# Side-chain replacements in a nanobody against a Zea Orphans transcription factor

The target, an Orphans transcription factor from Zea, or possibly one domain of it: MATQSPHVLVVDHSRVDCLVASIVLNSFNIRVTVAGGAMEALEFLDANNSHVDLILTDYCMPDMTGYDLLREVKESPRLKHIPVVITCTDVIPERIIECFEGGAEEYMIKPLKVSDVPRILSYM

The starting nanobody: QLQLVESGGGLVQAGGSMRLSCAASGSISDATMGWHRQAPGKQRELVAAIEDDLTVYDDSVKGRFTISRDNTKNTVYLQMNSLKVEDTAVYYCARYDIKNGGRVYWGQGTQVTVSS

This is the structural model for those sequences.
Amino acid sequence: MATQSPHVLVVDHSRVDCLVASIVLNSFNIRVTVAGGAMEALEFLDANNSHVDLILTDYCMPDMTGYDLLREVKESPRLKHIPVVITCTDVIPERIIECFEGGAEEYMIKPLKVSDVPRILSYM
Amino acid sequence: QLQLVESGGGLVQAGGSMRLSCAASGSISDATMGWHRQAPGKQRELVAAIEDDLTVYDDSVKGRFTISRDNTKNTVYLQMNSLKVEDTAVYYCARYDIKNGGRVYWGQGTQVTVSS
Repeated sequence: MATQSPHVLVVDHSRVDCLVASIVLNSFNIRVTVAGGAMEALEFLDANNSHVDLILTDYCMPDMTGYDLLREVKESPRLKHIPVVITCTDVIPERIIECFEGGAEEYMIKPLKVSDVPRILSYM
Repeated sequence: QLQLVESGGGLVQAGGSMRLSCAASGSISDATMGWHRQAPGKQRELVAAIEDDLTVYDDSVKGRFTISRDNTKNTVYLQMNSLKVEDTAVYYCARYDIKNGGRVYWGQGTQVTVSS
């Protein structure tokens, strides 16, 4: 029997980028929760009955970056199973290497596109 | 059950303008609404969306297309100016249930054909 739709936590301080990502994912019947930053994301992940199938996080966020969030998730025994995809506006090789070494599934260029969604689904 | 009905499509010359309308059977005042398009052989892609005071546009239509809404008429509009042949597609109205289950409610689509 089919379970509930996949659930993605979108983490981005940009309202525009959050909306775009949410709409693109929603068009594939993916449930989306939005967090405006890494601390809000961690609060959500710590909340009781929350479960998340994938985290899609912007890299360039104030205070905690998407890399910092990646590290927090992957260092948590409870959360480390959750795949993390990093998004960014730019291709920066050192940043890409850092993210993959930190356990990210992928580093994607913003804005999120419909053509990216099959790959996102493949990590769940 | 929510229904979305698009209108306003048709044939238009390149450089021309056209306005699409999407009438909803229920209130849209608290809704996130949008327009997508699908050209032959391509995936359905976001064109524009509106949530409260926030609007977003695909880069290919920025400056040429404007999404707007009239909550008293439960209607969403897409004003399309400076139309190009590559804008030819079926245009779909959408309502997104982002928080609750991830469902998208689609209209039936309206064909827009831009001729050179």

The site centres on a helical stretch of the target, where Val16, Leu19, Val20 and Ile23 form a hydrophobic face alongside Arg15, Ser22 and Asn26. A neighbouring strand carries Arg31 and Val32. The binder's CDR2 covers the Arg15 end, its CDR3 reaches Asn26 and the strand, and its framework Leu46 rests against target Ile23.

Numbering runs sequentially along each chain and follows no antibody scheme. All structures and binding outcomes here are computed predictions, not measurements. Each variant is made from the baseline, the best design so far.

## Val104→Thr

Relative to the starting design, Val104→Thr greatly strengthens the predicted association. This CDR3 valine lies against target Asn26, whereas threonine, nearly the same shape, hydrogen-bonds to it. The backbone of binder Asp97 also gains a bond to Asn26, while framework Gln43 leaves target Val114. Giving the asparagine a polar partner probably explains the gain, and Thr104 enters the baseline.

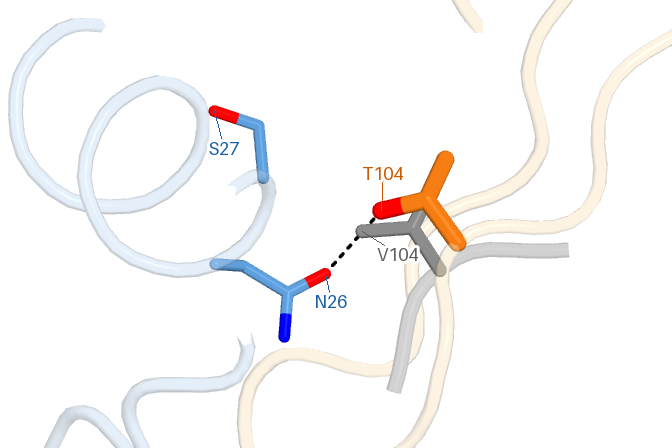
Val104→Thr, with the old side chain gray, the new one orange, and target Asn26 and Ser27 blue. In every panel, a dashed line is a polar contact in that particular model; the text goes by what most predictions agree on, which may be fewer bonds.

## Val56→Thr

With Val56→Thr, the binder is expected to track the baseline closely. The CDR2 valine touches target Val16, Leu19 and Val20, and threonine keeps only Val20. The lost packing apparently counts for little, but nothing is gained, so Val56 stays.

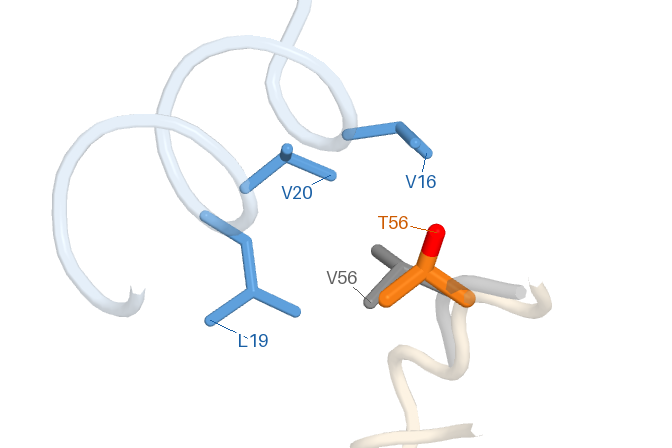
Val56→Thr beside target Val16, Leu19 and Val20.

## Tyr96→Leu

Once the binder acquires Tyr96→Leu, the modelled complex is far less stable. Leucine keeps this CDR3 position's contact with target Ile23 and adds Asn26. Further along the loop, however, Asp97 and Ile98 lose their contacts with target Asn26, and the main-chain hydrogen bond between binder Ile98 and target Val32 disappears. Tyrosine may help position the loop, and it is retained.

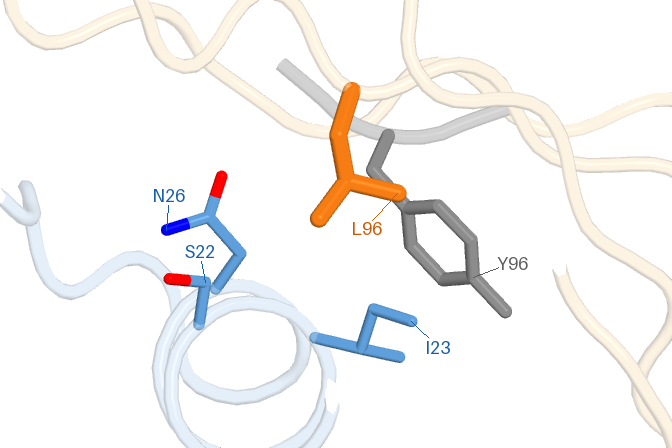
Tyr96→Leu with target Ser22, Ile23 and Asn26.

## Tyr96→Phe

Predicted binding after Tyr96→Phe is much weaker. The ring still meets target Ile23 and now reaches Asn26 and Ser27, yet the backbone bonds from binder Asp97 to target Asn26 and from binder Ile98 to target Val32 are lost. Only the hydroxyl has been removed, so it seems to matter, although it has no evident partner on the target.

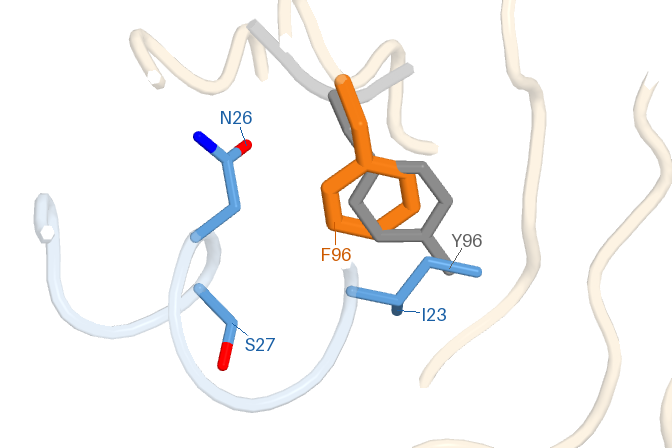
Tyr96→Phe with target Ile23, Asn26 and Ser27.

## Gly101→Ala

If the binder takes on Gly101→Ala, its engagement is predicted to be preserved. This CDR3 position trades a backbone hydrogen bond to target Ser5 for packing against target Arg31. Framework contacts with target Val114 and Ser27 appear, while the main-chain bond to target Val32 goes. Gains and losses plausibly cancel, and the baseline is unchanged.

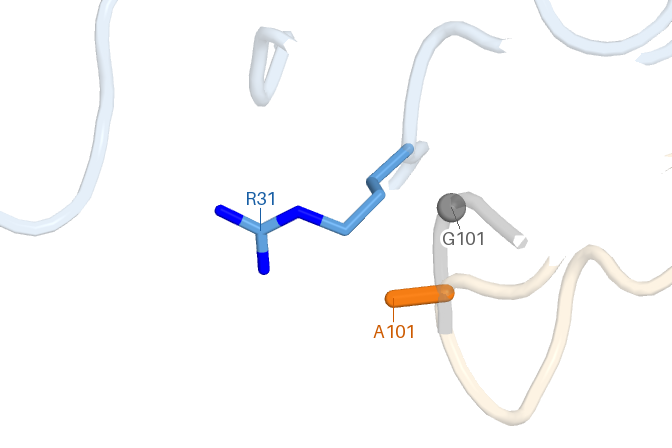
Gly101→Ala near target Arg31, with the old binder laid onto the new pose.

## Gly101→Thr

Compared with the baseline, Gly101→Thr strengthens the computed association. Threonine keeps glycine's backbone bond to target Ser5, which alanine loses. Elsewhere, binder Thr32 leaves target Ile23, and binder Asp97 and Ile98 lose contacts with target Asn26, so the contacts do not explain the gain. The β-branched residue may favor a useful loop conformation. Thr101 is carried forward with Thr104.

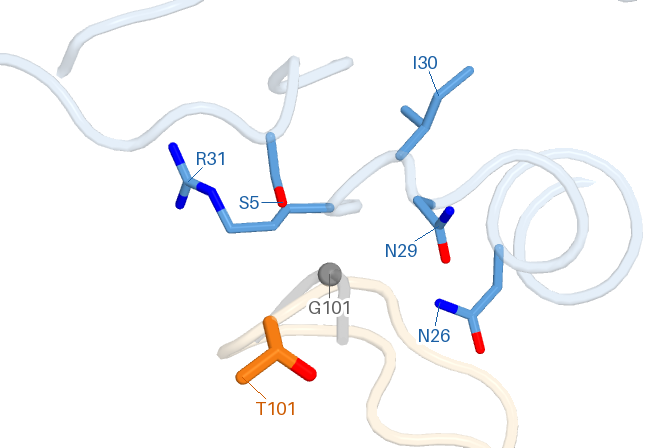
Gly101→Thr among target Ser5, Asn26, Asn29, Ile30 and Arg31.

## Asp53→Tyr

A binder carrying Asp53→Tyr is expected to underperform the baseline. The CDR2 aspartate forms a salt bridge with target Arg15, whereas tyrosine finds no lasting partner. Losing the charge pair is the likely cost, even though CDR3 recovers some contact with target Asn26.

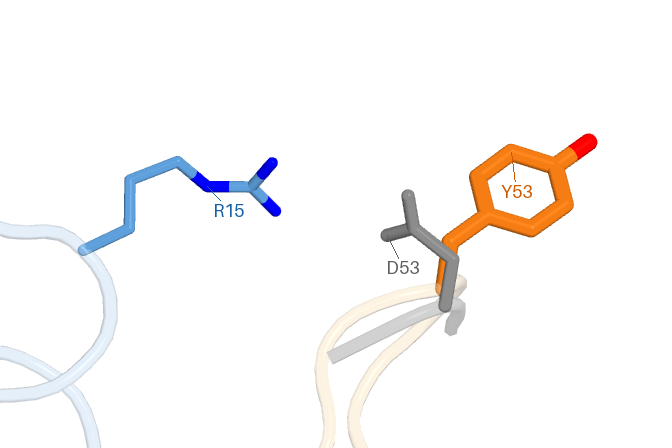
Asp53→Tyr beside target Arg15.

## Ile98→Leu

With Ile98→Leu, the complex is predicted to be less stable. The main-chain bond to target Val32 and the contact with target Ser22 survive, but the side chain now leans on Asn26 instead of Val32. Since the two residues are isomers, the loss probably reflects shape more than hydrophobicity.

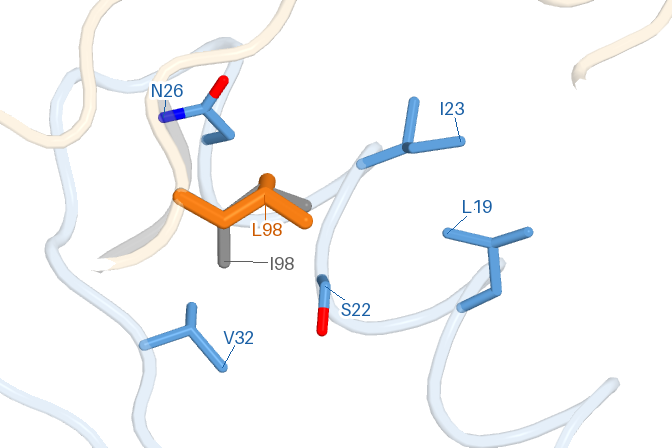
Ile98→Leu with target Leu19, Ser22, Ile23, Asn26 and Val32.

## Tyr96→Ile

Modelled binding after Tyr96→Ile is far weaker. Like leucine, isoleucine keeps target Ile23 and adds Asn26. Meanwhile binder Ile98 loses both its packing and its backbone bond with target Val32, and binder Thr101 releases target Ser5. Again, the damage seems to travel along CDR3.

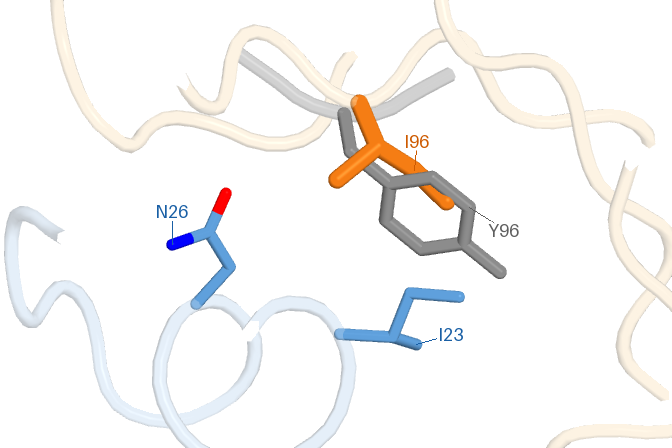
Tyr96→Ile with target Ile23 and Asn26.

## Gly102→Ser

If the binder takes on Gly102→Ser, its predicted engagement is severely impaired. Serine preserves the backbone bond to target Asn26 and adds packing against Arg31, but the loop's bonds to target Val32 and Ser5 break. Glycine permits backbone angles that other residues resist, and this part of CDR3 may need them.

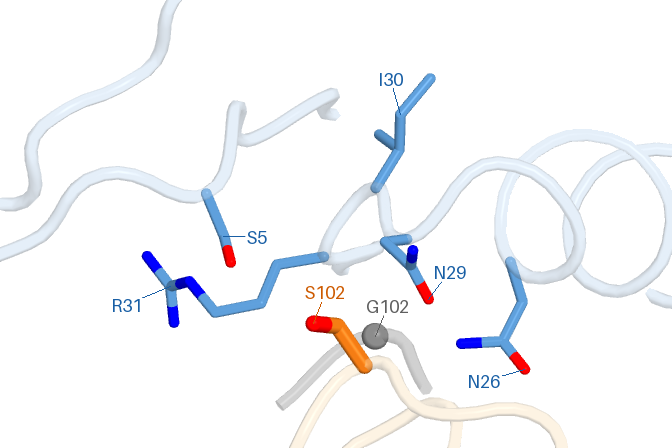
Gly102→Ser among target Ser5, Asn26, Asn29, Ile30 and Arg31.

## Arg103→Gly

Relative to the baseline, Arg103→Gly weakens the modelled association. The arginine only grazes target Asn26 and Asn29, and glycine actually gains a backbone bond to Asn26, so the contacts offer no explanation. A second consecutive glycine might make the loop too flexible.

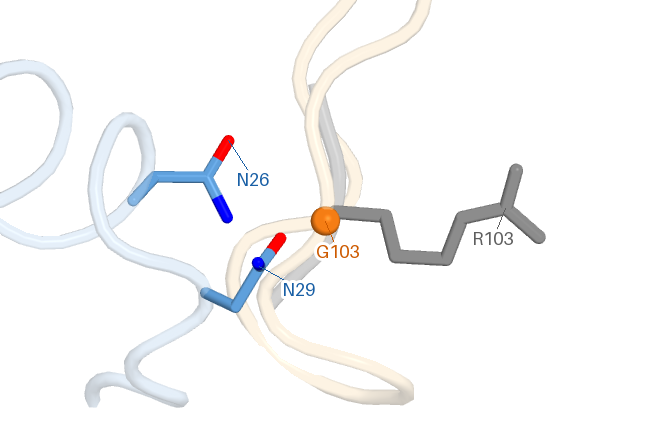
Arg103→Gly near target Asn26 and Asn29.

## Glu51→Lys

With Glu51→Lys included, the binder is expected to fall far short of the baseline. Either side chain at this CDR2 position lies against target Leu19, and contacts are even added elsewhere, so packing does not account for it. The charge reversal may be unfavorable in a loop that faces target Arg15.

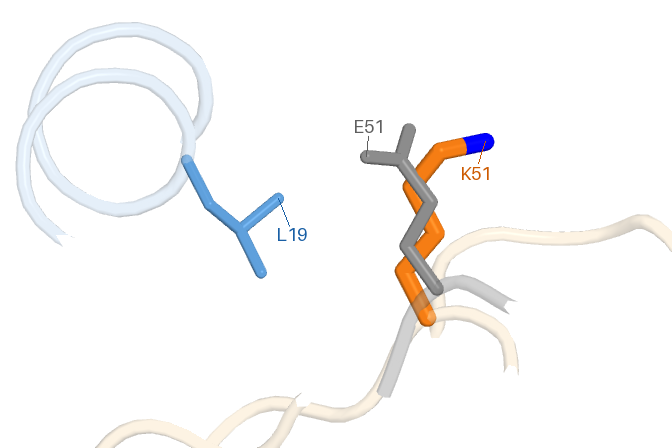
Glu51→Lys beside target Leu19.

## Asp97→Leu

Once the binder acquires Asp97→Leu, the computed complex is less stable. Both residues make only marginal contact with target Asn26, so the cause is not visible at the interface. Aspartate may support the loop's shape or be better suited to the surrounding water.

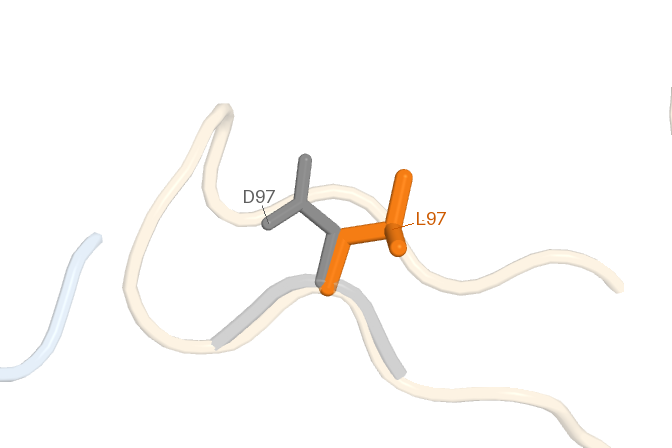
Asp97→Leu, with no target residue close enough to be drawn.

## Tyr96→Glu

Predicted binding after Tyr96→Glu is weaker. Glutamate still touches target Ile23, but binder residues 98, 101 and 104 lose their hydrogen bonds to target Val32, Ser5 and Asn26, respectively. Simply reaching Ile23 is apparently not enough to keep CDR3 seated.

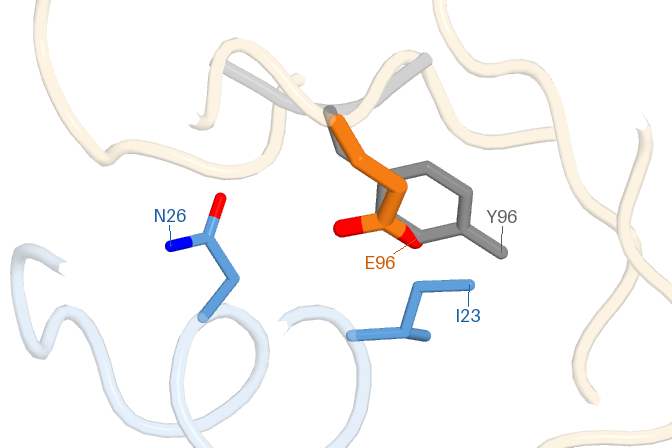
Tyr96→Glu with target Ile23 and Asn26.

## Gly102→Gln

If the binder takes on Gly102→Gln, its engagement is expected to suffer badly. Glycine's backbone bond to target Asn26 gives way to a glancing contact, and the loop's bonds to target Val32 and Ser5 go too. With both a small and a long side chain costly here, glycine itself looks to be the requirement.

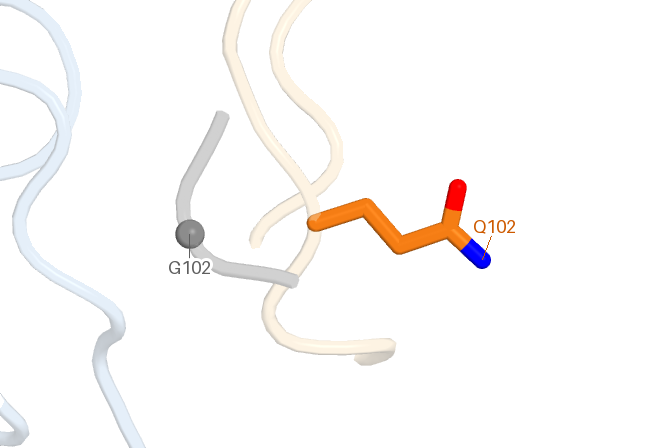
Gly102→Gln, with the old binder laid onto the new pose and no target residue near enough to draw.

## Lys99→Arg

Lys99→Arg leaves the predicted association essentially unaltered. Both side chains are long and positive, and both merely brush target Arg31 and Val32, as suits a peripheral position. The baseline keeps Lys99.

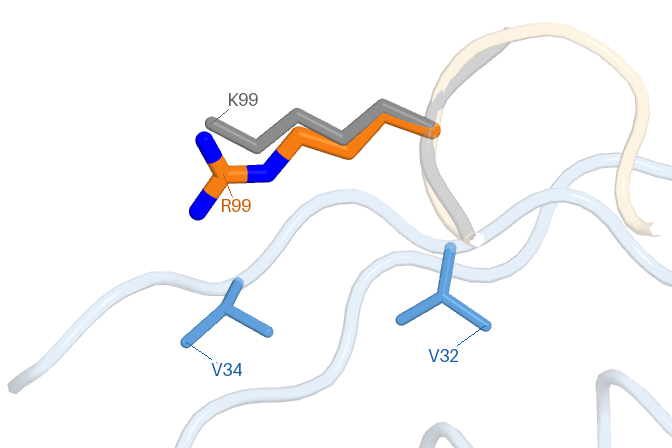
Lys99→Arg near target Val32 and Val34.

## Asn100→Pro

A binder with Asn100→Pro is predicted to trail the baseline. Either residue scarcely reaches target Arg31, so the contacts say little. Proline restricts the backbone and removes an amide hydrogen, either of which could strain the loop.

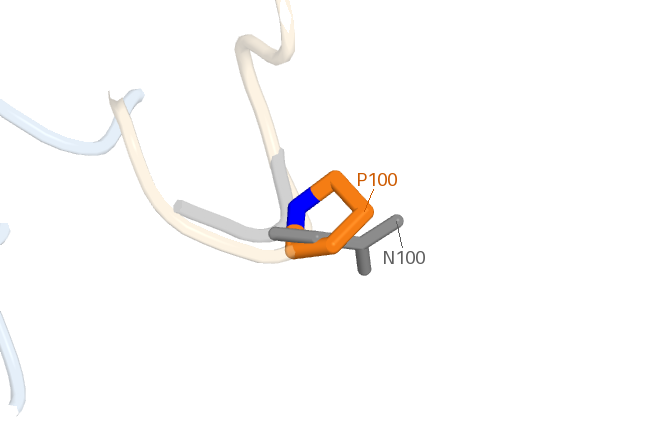
Asn100→Pro, with no target residue close enough to be drawn.

## Ile98→Phe

With Ile98→Phe, the modelled complex is more stable. Phenylalanine gives up side-chain packing with target Val32 but keeps the main-chain bond, and it spreads from target Ser22 across Leu19, Ile23 and Asn26. Binder Asp97 regains its backbone bond to target Asn26, and binder Gly102 adds one to the backbone of target Ile30. The broad ring seems to cover the helix as neither isoleucine nor leucine can. Phe98 joins the baseline.

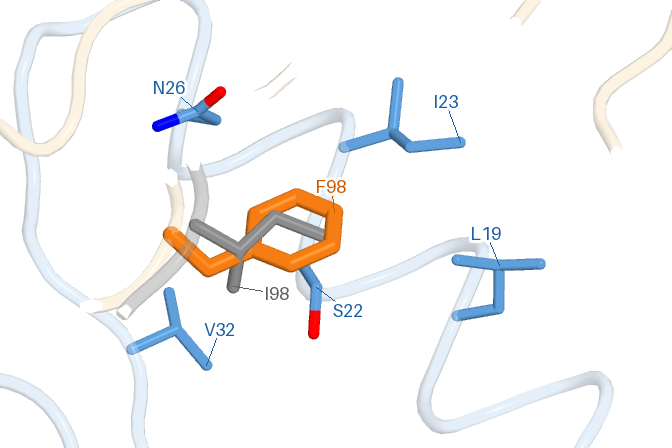
Ile98→Phe with target Leu19, Ser22, Ile23, Asn26 and Val32.

## Tyr96→Arg

Computed binding after Tyr96→Arg is weaker than that of the new baseline. Arginine keeps target Ile23, adds Ser22 and hydrogen-bonds to Asn26, but the pose shifts. Binder Phe98 comes off target Leu19 and Ser22, and binder Asp97 loses its bond to Asn26. Arginine appears to make its contacts at its neighbours' expense, so Tyr96 stays.

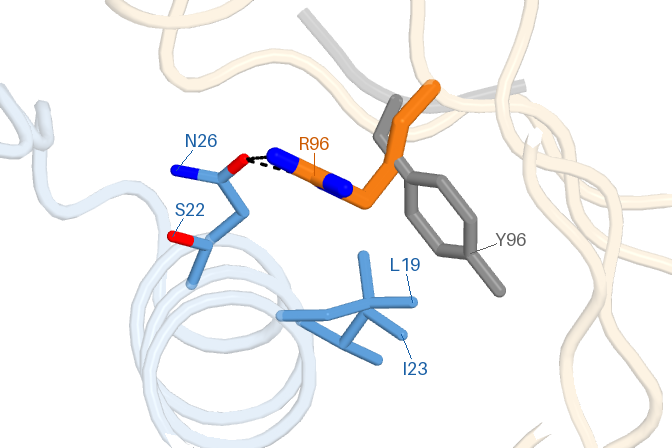
Tyr96→Arg with target Leu19, Ser22, Ile23 and Asn26.

## Ile98→Phe/Gly101→Thr/Val104→Thr

The best design overall combines Ile98→Phe/Gly101→Thr/Val104→Thr, all in CDR3. It is predicted to bind far better than the starting nanobody, and its interface is modelled with confidence.

Its sequence: QLQLVESGGGLVQAGGSMRLSCAASGSISDATMGWHRQAPGKQRELVAAIEDDLTVYDDSVKGRFTISRDNTKNTVYLQMNSLKVEDTAVYYCARYDFKNTGRTYWGQGTQVTVSS

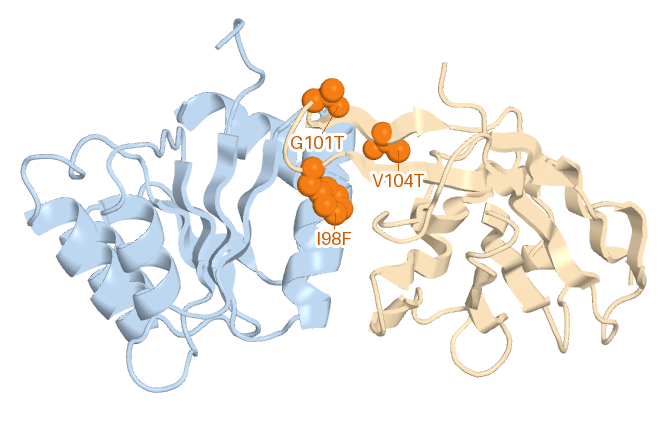
The whole final complex, with the target pale blue, the binder pale orange and the side chains that differ from the start as orange spheres.

The predictions favor a binder that covers the target's Leu19 and Ile23 with hydrophobic groups and meets the polar residues at either end. At one end, that means aspartate at binder position 53 for target Arg15, with Glu51 kept nearby. At the other, it means threonine at 104, bonding to target Asn26 alongside the backbones of binder Asp97 and Gly102. Between them, the preferred binder residues are phenylalanine at 98 and tyrosine, hydroxyl included, at 96. Binder Leu46 and Leu54 also supply packing, though neither is varied here.

The models also favor a CDR3 whose backbone can bond to target Val32, Ile30 and Ser5, with threonine at 101 and glycine at 102. Binder positions 56 and 99 tolerate the conservative replacements tried. The changes to avoid are replacing Tyr96, adding a side chain at 102, reversing the charge at 51 and removing the salt bridge at 53, along with leucine at 97 or 98, proline at 100 and glycine at 103. On this target, an extra side-chain contact is generally predicted to be a poor trade when it costs the loop its backbone hydrogen bonds.